Mutating a minibinder against a Shimia haliotis protein

The target is a pyridoxamine 5'-phosphate oxidase N-terminal domain-containing protein from Shimia haliotis, possibly a single domain of it: MPQDRASQTGIQLRSTPASKAPAQLARQPRSKTVRIQPAIKAVPSSAAFLFLHRWHTALMTDKDPVQPTDDEARALARSLLHDATFGALAVIDAATGAPSVTRIAIGTDPTGAPVTLISRLATHHTALTADNRCALLLGEPGPKGDPLTHPRMTLHCTAEFVASGTEAHAALRAHYLASRPKSKLYIDFPDFTFLRFTITGGLLNGGFGRAFRLAPADLVAALTG

The starting binder has 63 residues in three helices: MSSDDDENAMRRILKRMEEYRKELERAGDYGDARKLKKILKKLAKVKNAEEFAEVLQELAFDD

Folding the sequences together gives this model.
Amino acid sequence: MPQDRASQTGIQLRSTPASKAPAQLARQPRSKTVRIQPAIKAVPSSAAFLFLHRWHTALMTDKDPVQPTDDEARALARSLLHDATFGALAVIDAATGAPSVTRIAIGTDPTGAPVTLISRLATHHTALTADNRCALLLGEPGPKGDPLTHPRMTLHCTAEFVASGTEAHAALRAHYLASRPKSKLYIDFPDFTFLRFTITGGLLNGGFGRAFRLAPADLVAALTG
Amino acid sequence: MSSDDDENAMRRILKRMEEYRKELERAGDYGDARKLKKILKKLAKVKNAEEFAEVLQELAFDD
Repeated sequence: MPQDRASQTGIQLRSTPASKAPAQLARQPRSKTVRIQPAIKAVPSSAAFLFLHRWHTALMTDKDPVQPTDDEARALARSLLHDATFGALAVIDAATGAPSVTRIAIGTDPTGAPVTLISRLATHHTALTADNRCALLLGEPGPKGDPLTHPRMTLHCTAEFVASGTEAHAALRAHYLASRPKSKLYIDFPDFTFLRFTITGGLLNGGFGRAFRLAPADLVAALTG
Repeated sequence: MSSDDDENAMRRILKRMEEYRKELERAGDYGDARKLKKILKKLAKVKNAEEFAEVLQELAFDD
């Protein structure tokens, strides 16, 4: 009777992304609300929303504002992952199916994949046990300027738990502790578990209206090391 | 329901944290010991495992 196959050996999970096809567009039209203000809440403020949506859709069919990655964008995305010490994690709430978001610490494993250490008591542990699809938001705004112009990225991922007592856990633990020495306070608690994230795609917002589509190879290949 | 499992997990974490706090004090690591003491005081006030886990995550944000 099998049992402790560590149901979370992130190593076992190799996402097989097919990185083509345009992804969903992030369109946050802060538009220049000419005269049609974003009175989206009130009826008939729906007309302003519908006008902006229709206008935005027409522009999207003419050109896609999300660009393929280039060398500069790839370097920025890699730095956002490598320099991150925390980020936001979005999961699917197990009871409601709704999105739920929380801040987590972020590190990397020896292959450069994003990882975190999470308590078994956290609601996101329960959520990811039920549905391991998730996303990370990395890149904190600086202290000045409009935060919406500061670089950040969304990584779409699946999460896997890395079971204690495996070679994968030992290597990950050593790597995590070397880069985050204060984790010694909790890294060995039996109720804490590593999550390793397999990236399936993403979106880099480089700031000032520039957005770039990311494939897993844009993040993992340069940061392996 | 895993309420008993949650209670057991919380007790083990609290015991381990108190042991670590004392070890840090014996080793002269007073800043880390104070951080654990502050978190232990917050944990005494929580009502459930979800709040407990949220307080524990404060450890992860220390540089």

The site combines a target loop bearing L121 and A122, another bearing F189, P190 and D191, a helix bearing K182, L185 and Y186, and strand residues such as F86, R103 and I104. The binder's first helix lies against L121, L185 and the F189 loop, its second meets K182 and L185, and its third runs from L121 toward the strands. Every structure here is computed, and each mutation's effect is inferred from the predicted interface rather than measured. Each design is compared with its parent, the best design so far.

1. What does A9L do in the binder's first helix? A9 only grazes the target's L121 and D191. The mutation is predicted to be advantageous, and this design becomes the parent. L9 packs against L121 and binder I13 reaches target P190, although binder R12 loses its salt bridge to D191. The longer nonpolar side chain probably covers hydrophobic surface that alanine leaves exposed.

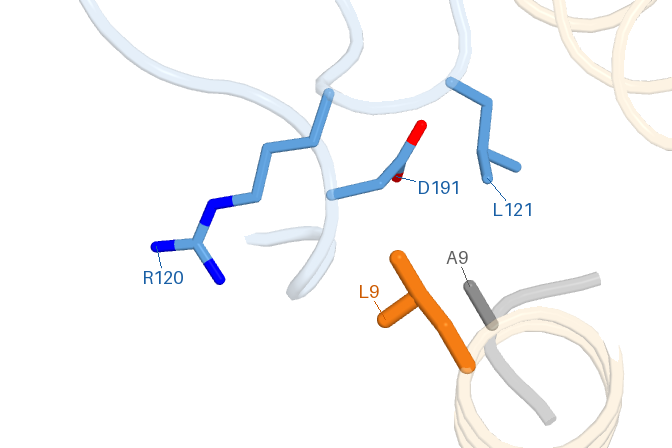
A9L is shown near R120, L121 and D191, with the old side chain gray, the new one orange and target residues blue. The close-ups each come from a single predicted structure, whose polar contacts are dashed; the discussion ignores those that don't recur across predictions.

2. How do Q57E and A60Q fare together in the third helix? Q57 has no lasting contact with the target, while A60 rests on its Y186. The pair is predicted to be advantageous and is carried forward. E57 hydrogen-bonds to the target's H124 and S119 backbone and lies against F192. Q60 packs on A105, L117 and Y186 and hydrogen-bonds to the L117 backbone, while binder D62 gains a salt bridge to K182. Satisfying exposed backbone groups may explain the gain, but neither mutation is tested alone.

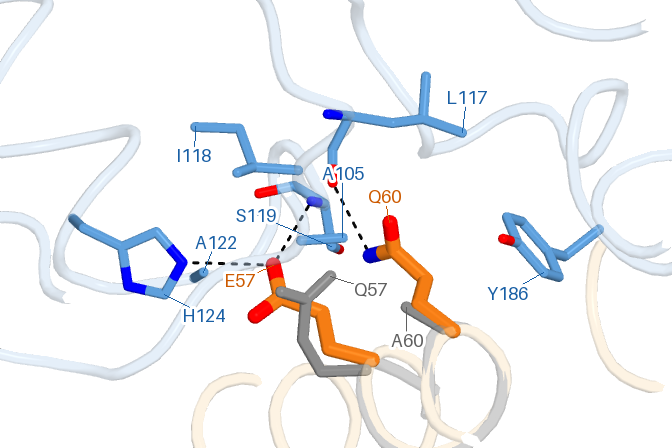
Q57E and A60Q are shown with target A105, L117, S119, H124 and Y186.

3. What follows from I13T? In the parent, this first-helix isoleucine lies against the target's P190 and D191. The prediction is that threonine is advantageous, so it stays. T13 packs on F189 and P190 and hydrogen-bonds to both the side chain and the backbone of D191, while the D62 salt bridge lapses. Threonine likely suits this mixed surface because it offers a methyl group to the rings and a hydroxyl to the polar groups.

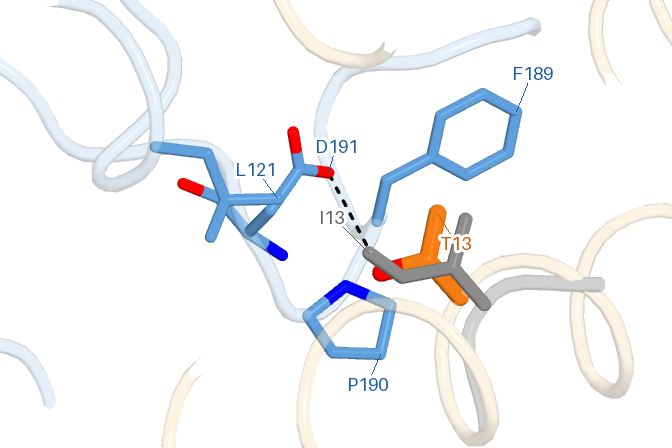
I13T is shown beside target F189, P190 and D191.

4. What happens with M17G and F52A? M17, in the first helix, packs on the target's F189, and F52, in the third, on its L121. Together the mutations are predicted to be damaging, and the parent is kept. G17 and A52 hardly reach those partners, and a new contact from binder L36 to F189 does not compensate. Lost hydrophobic packing is the likely cause, and glycine may also loosen the helix, though the two mutations cannot be separated here.

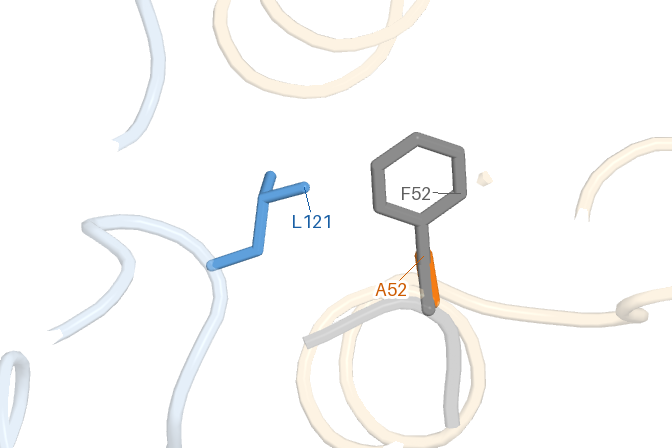
F52A is shown next to target L121.

5. Does Y20E make a difference? Y20, late in the first helix, leans on the target's L185. Glutamate is predicted to be tolerated, with no clear gain, so the parent stands. E20 makes only glancing contact with L185. The ring may be dispensable because the binder's second helix also covers that leucine.

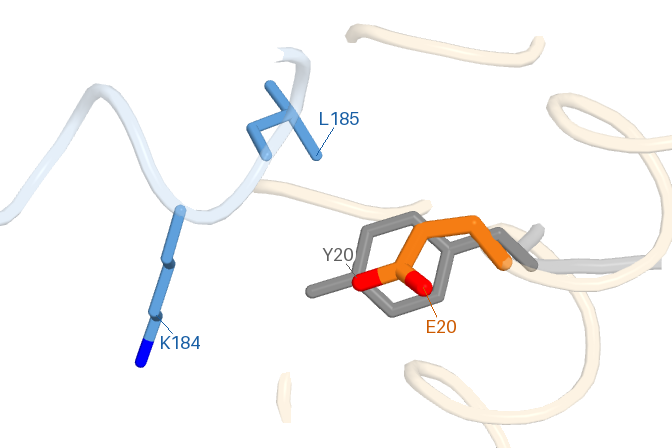
Y20E is shown near target K184 and L185.

6. What comes of pairing L36Y with F61R? L36, in the second helix, touches the target's L185, while F61, in the binder's tail, packs on F86, R103, I104 and A105. This combination is predicted to be damaging and is dropped. Y36 packs on L185 and F189 and hydrogen-bonds to the L185 backbone, but R61 finds no stable partner. Binder E57 also loses its bond to S119, and binder K35 sits near the like-charged K182. Trading a well-packed ring for a positive charge near R103 is a plausible cause, although the tyrosine could share the blame.

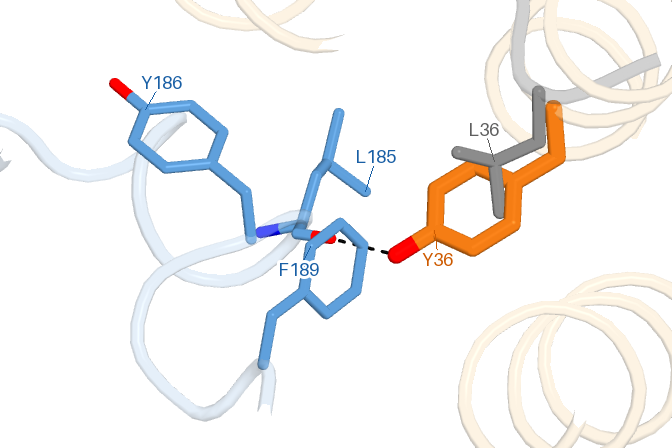
L36Y is shown with target L185, Y186 and F189.

7. How does the binder respond to K35Q and E50R? K35, in the second helix, lies on the target's L185, and E50, in the third, on its T123. The two are predicted to be tolerated, leaving the parent in place. Q35 and R50 keep the same partners, and binder D32 gains a salt bridge to K184. Both contacts seem to depend little on charge, which even reverses at position 50.

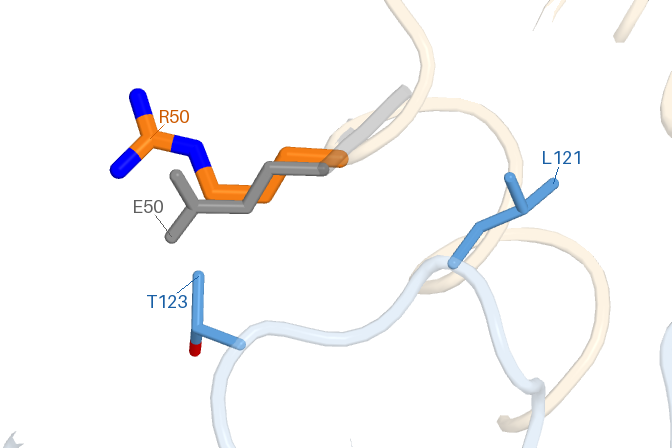
E50R is shown near target L121 and T123.

8. What about E50N alone? It shortens and neutralizes the side chain resting on the target's T123. Asparagine is predicted to be tolerated but is not adopted. N50 still packs on T123 and adds a hydrogen bond to its backbone. Such a bond may bring little if it merely replaces one made to water.

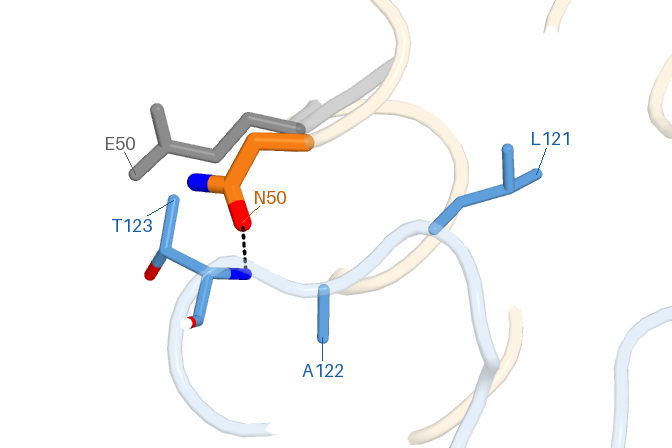
E50N is shown beside target L121, A122 and T123.

9. Where do A49I and D63Y lead? A49, in the third helix, touches the target's L121, and the binder's last residue, D63, has a backbone hydrogen bond with K182. The result is predicted to be neutral, so neither is kept. I49 stays on L121, Y63 packs on L185 in place of the old bond, and binder Q60 hydrogen-bonds to Y176. Extra bulk may add little on two leucines that the binder already contacts.

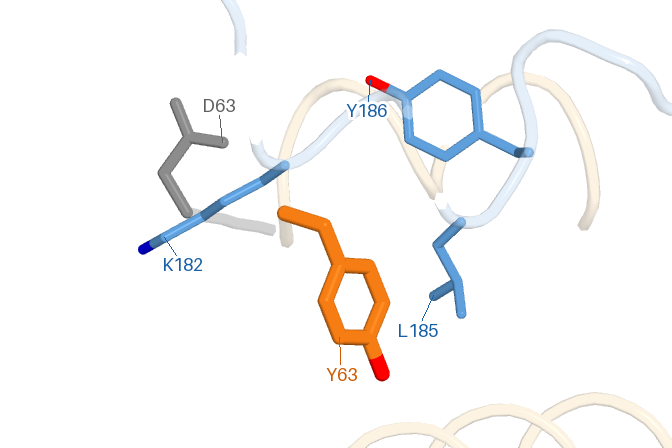
D63Y is shown with target K182, L185 and Y186.

10. What if E50N is joined by E57Y? E50 sits on the target's T123, while E57 packs on I118 and S119 and hydrogen-bonds to H124 and the S119 backbone. Predictions show the pair as tolerated, and the parent is unchanged. N50 again bonds to the T123 backbone. Y57 preserves the glutamate's hydrogen bonds and packs on I118, A122, H124 and F192. There appears to be room for a ring, but the contacts do not explain why it brings no gain.

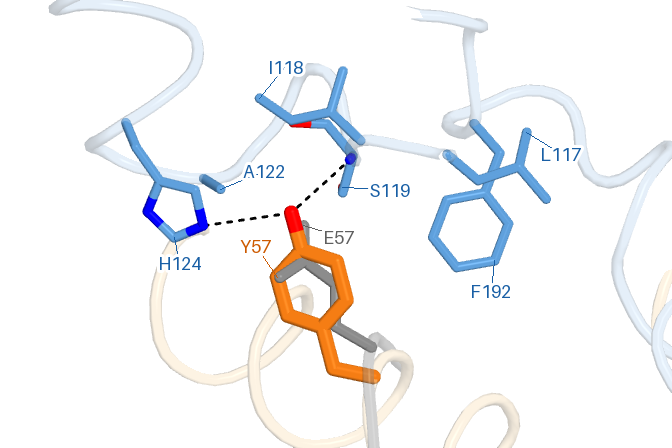
E57Y is shown among target I118, S119, A122, H124 and F192.

11. What is the effect of A49P with E50T? These third-helix neighbors touch the target's L121 and T123, respectively. Both together are predicted to be tolerated, without displacing the parent. P49 still packs on L121, whereas T50 only skims L121 and T123. Proline usually disrupts helices, but it probably fits here because it lies near the start of one.

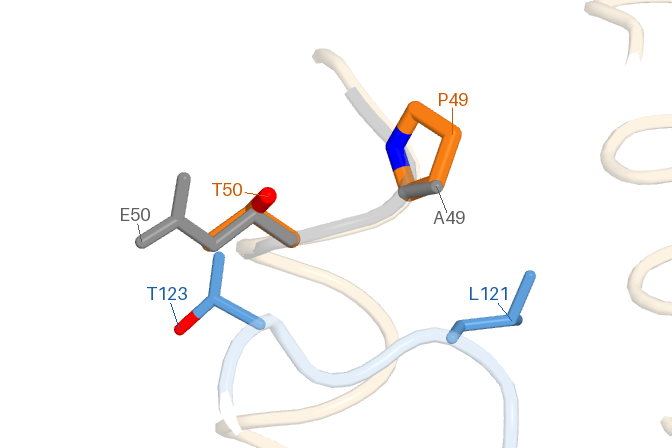
A49P and E50T are shown near target L121 and T123.

12. Does E54Q alter the interface? E54 is in the third helix and has no consistent target contact. The mutation is predicted to be neutral and is set aside. Q54 likewise finds no partner. Binder T13 loses its hydrogen bond to the D191 side chain, which suggests that this particular bond is not essential.

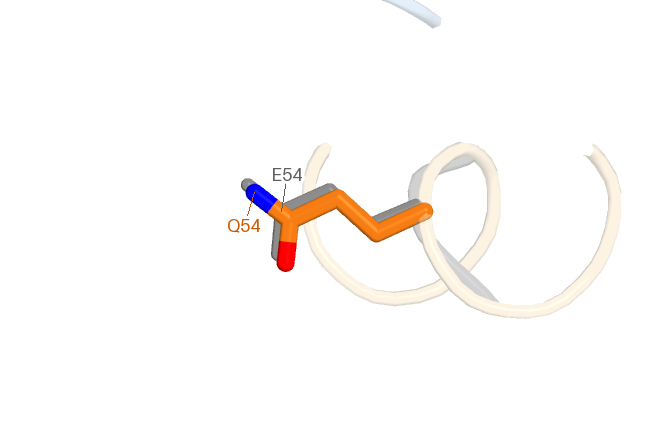
E54Q is shown with no target residue close enough to draw.

13. How does E50D compare with the parent? It keeps the charge of the residue on the target's T123 but shortens it by one carbon. Aspartate is predicted to be tolerated, and the parent carries on. D50 merely brushes L121 and T123, further evidence that packing from this position contributes little.

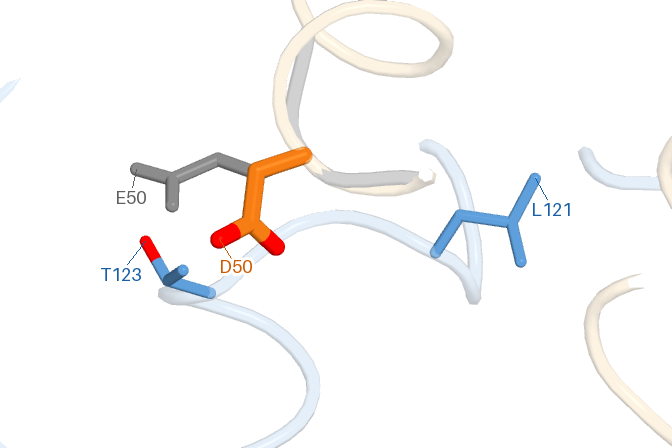
E50D is shown beside target L121 and T123.

14. What does A49Y bring? The parent's alanine already touches the target's L121. Tyrosine is predicted to be tolerated, though not worth carrying forward. Y49 packs on the same leucine and reaches nothing new. Since alanine, isoleucine, proline and tyrosine all fare alike, this position probably lies at an open edge of the interface.

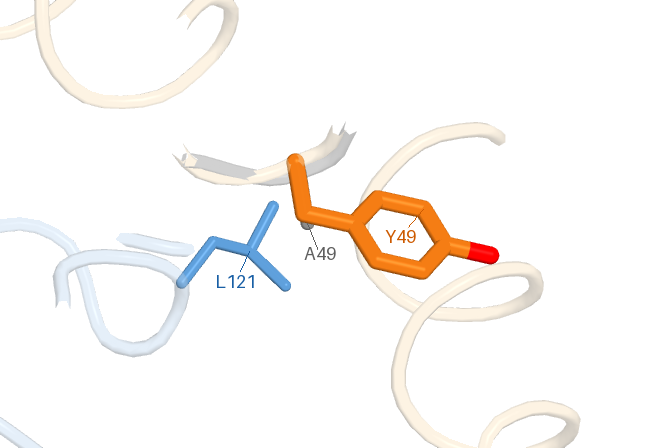
A49Y is shown next to target L121.

15. What happens when E50H accompanies E57S? E50 contacts the target's T123, and E57 engages I118, S119 and H124. The design is predicted to be tolerated, and the parent remains. H50 stays on T123, but S57 loses steady contact with the target. Binder L36 picks up F189 and Q60 picks up F192, while L59 leaves F189. These shifts may compensate, or E57's bonds may matter less than they appear to, hinting that Q60 supplies more of the benefit in design 2.

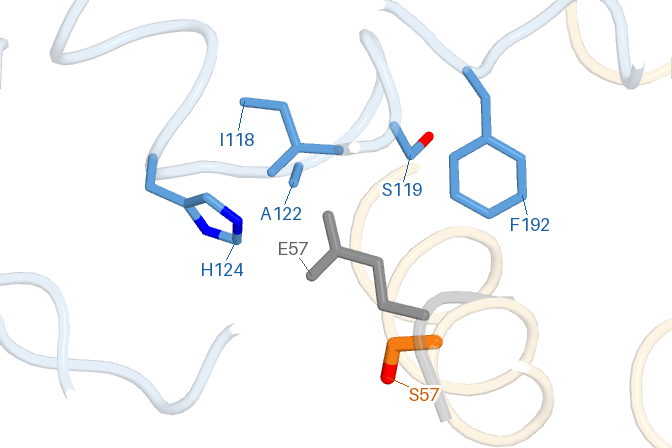
E57S is shown with target I118, S119, H124 and F192.

16. How do R12K and L56S fare? R12, in the first helix, packs on the target's P190 and lies near the like-charged R120, while L56, in the third, packs on F189 and F192. The pair is predicted to be advantageous and becomes the parent. K12 keeps the P190 contact without the close approach to R120. S56 hydrogen-bonds to the D191 side chain as T13 gives up that bond, and binder Y20 and L36 both reach F189. Reduced repulsion, a polar partner for D191 or better seating around F189 could each help, and neither mutation can be credited alone.

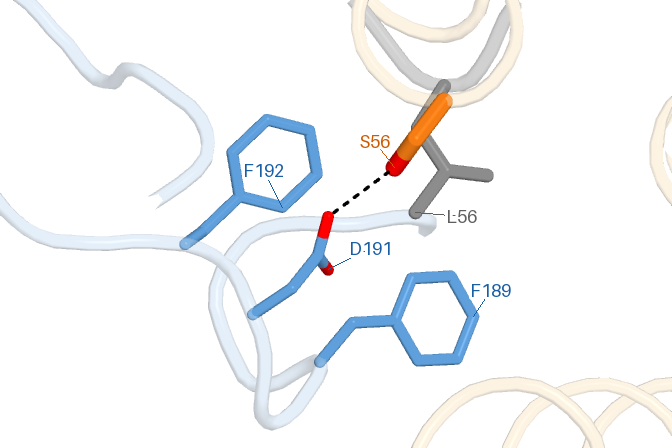
L56S is shown among target F189, D191 and F192.

The best design overall is design 16, which carries A9L, R12K, I13T, L56S, Q57E and A60Q. Its modelled interface is confident and is predicted to be far better than the starting one: MSSDDDENLMRKTLKRMEEYRKELERAGDYGDARKLKKILKKLAKVKNAEEFAEVSEELQFDD

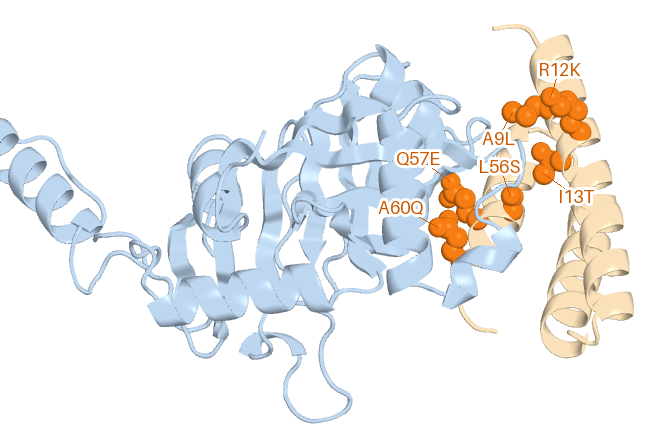
The final complex is shown with the target pale blue, the binder pale orange and the side chains that differ from the start as orange spheres.

The predictions favor a binder that covers the target's L121 and F189 with nonpolar side chains while meeting nearby polar groups. Leucine at binder position 9 and threonine at 13 have the clearest support, since each helps alone. M17 against F189, F52 against L121 and F61 against the strand at R103 and I104 appear worth keeping, though that evidence comes from paired mutations. Also favored as pairs are K12 with a small hydroxyl side chain at 56 facing D191, and E57 with a glutamine at 60 that reaches the L117 backbone.

Binder positions 20, 35, 49, 50, 54, 57 and 63 accept the substitutions tried, and extra bulk or hydrogen bonds there bring no predicted gain. The changes to avoid are shrinking M17 and F52 together, and replacing the F61 ring with arginine alongside L36Y.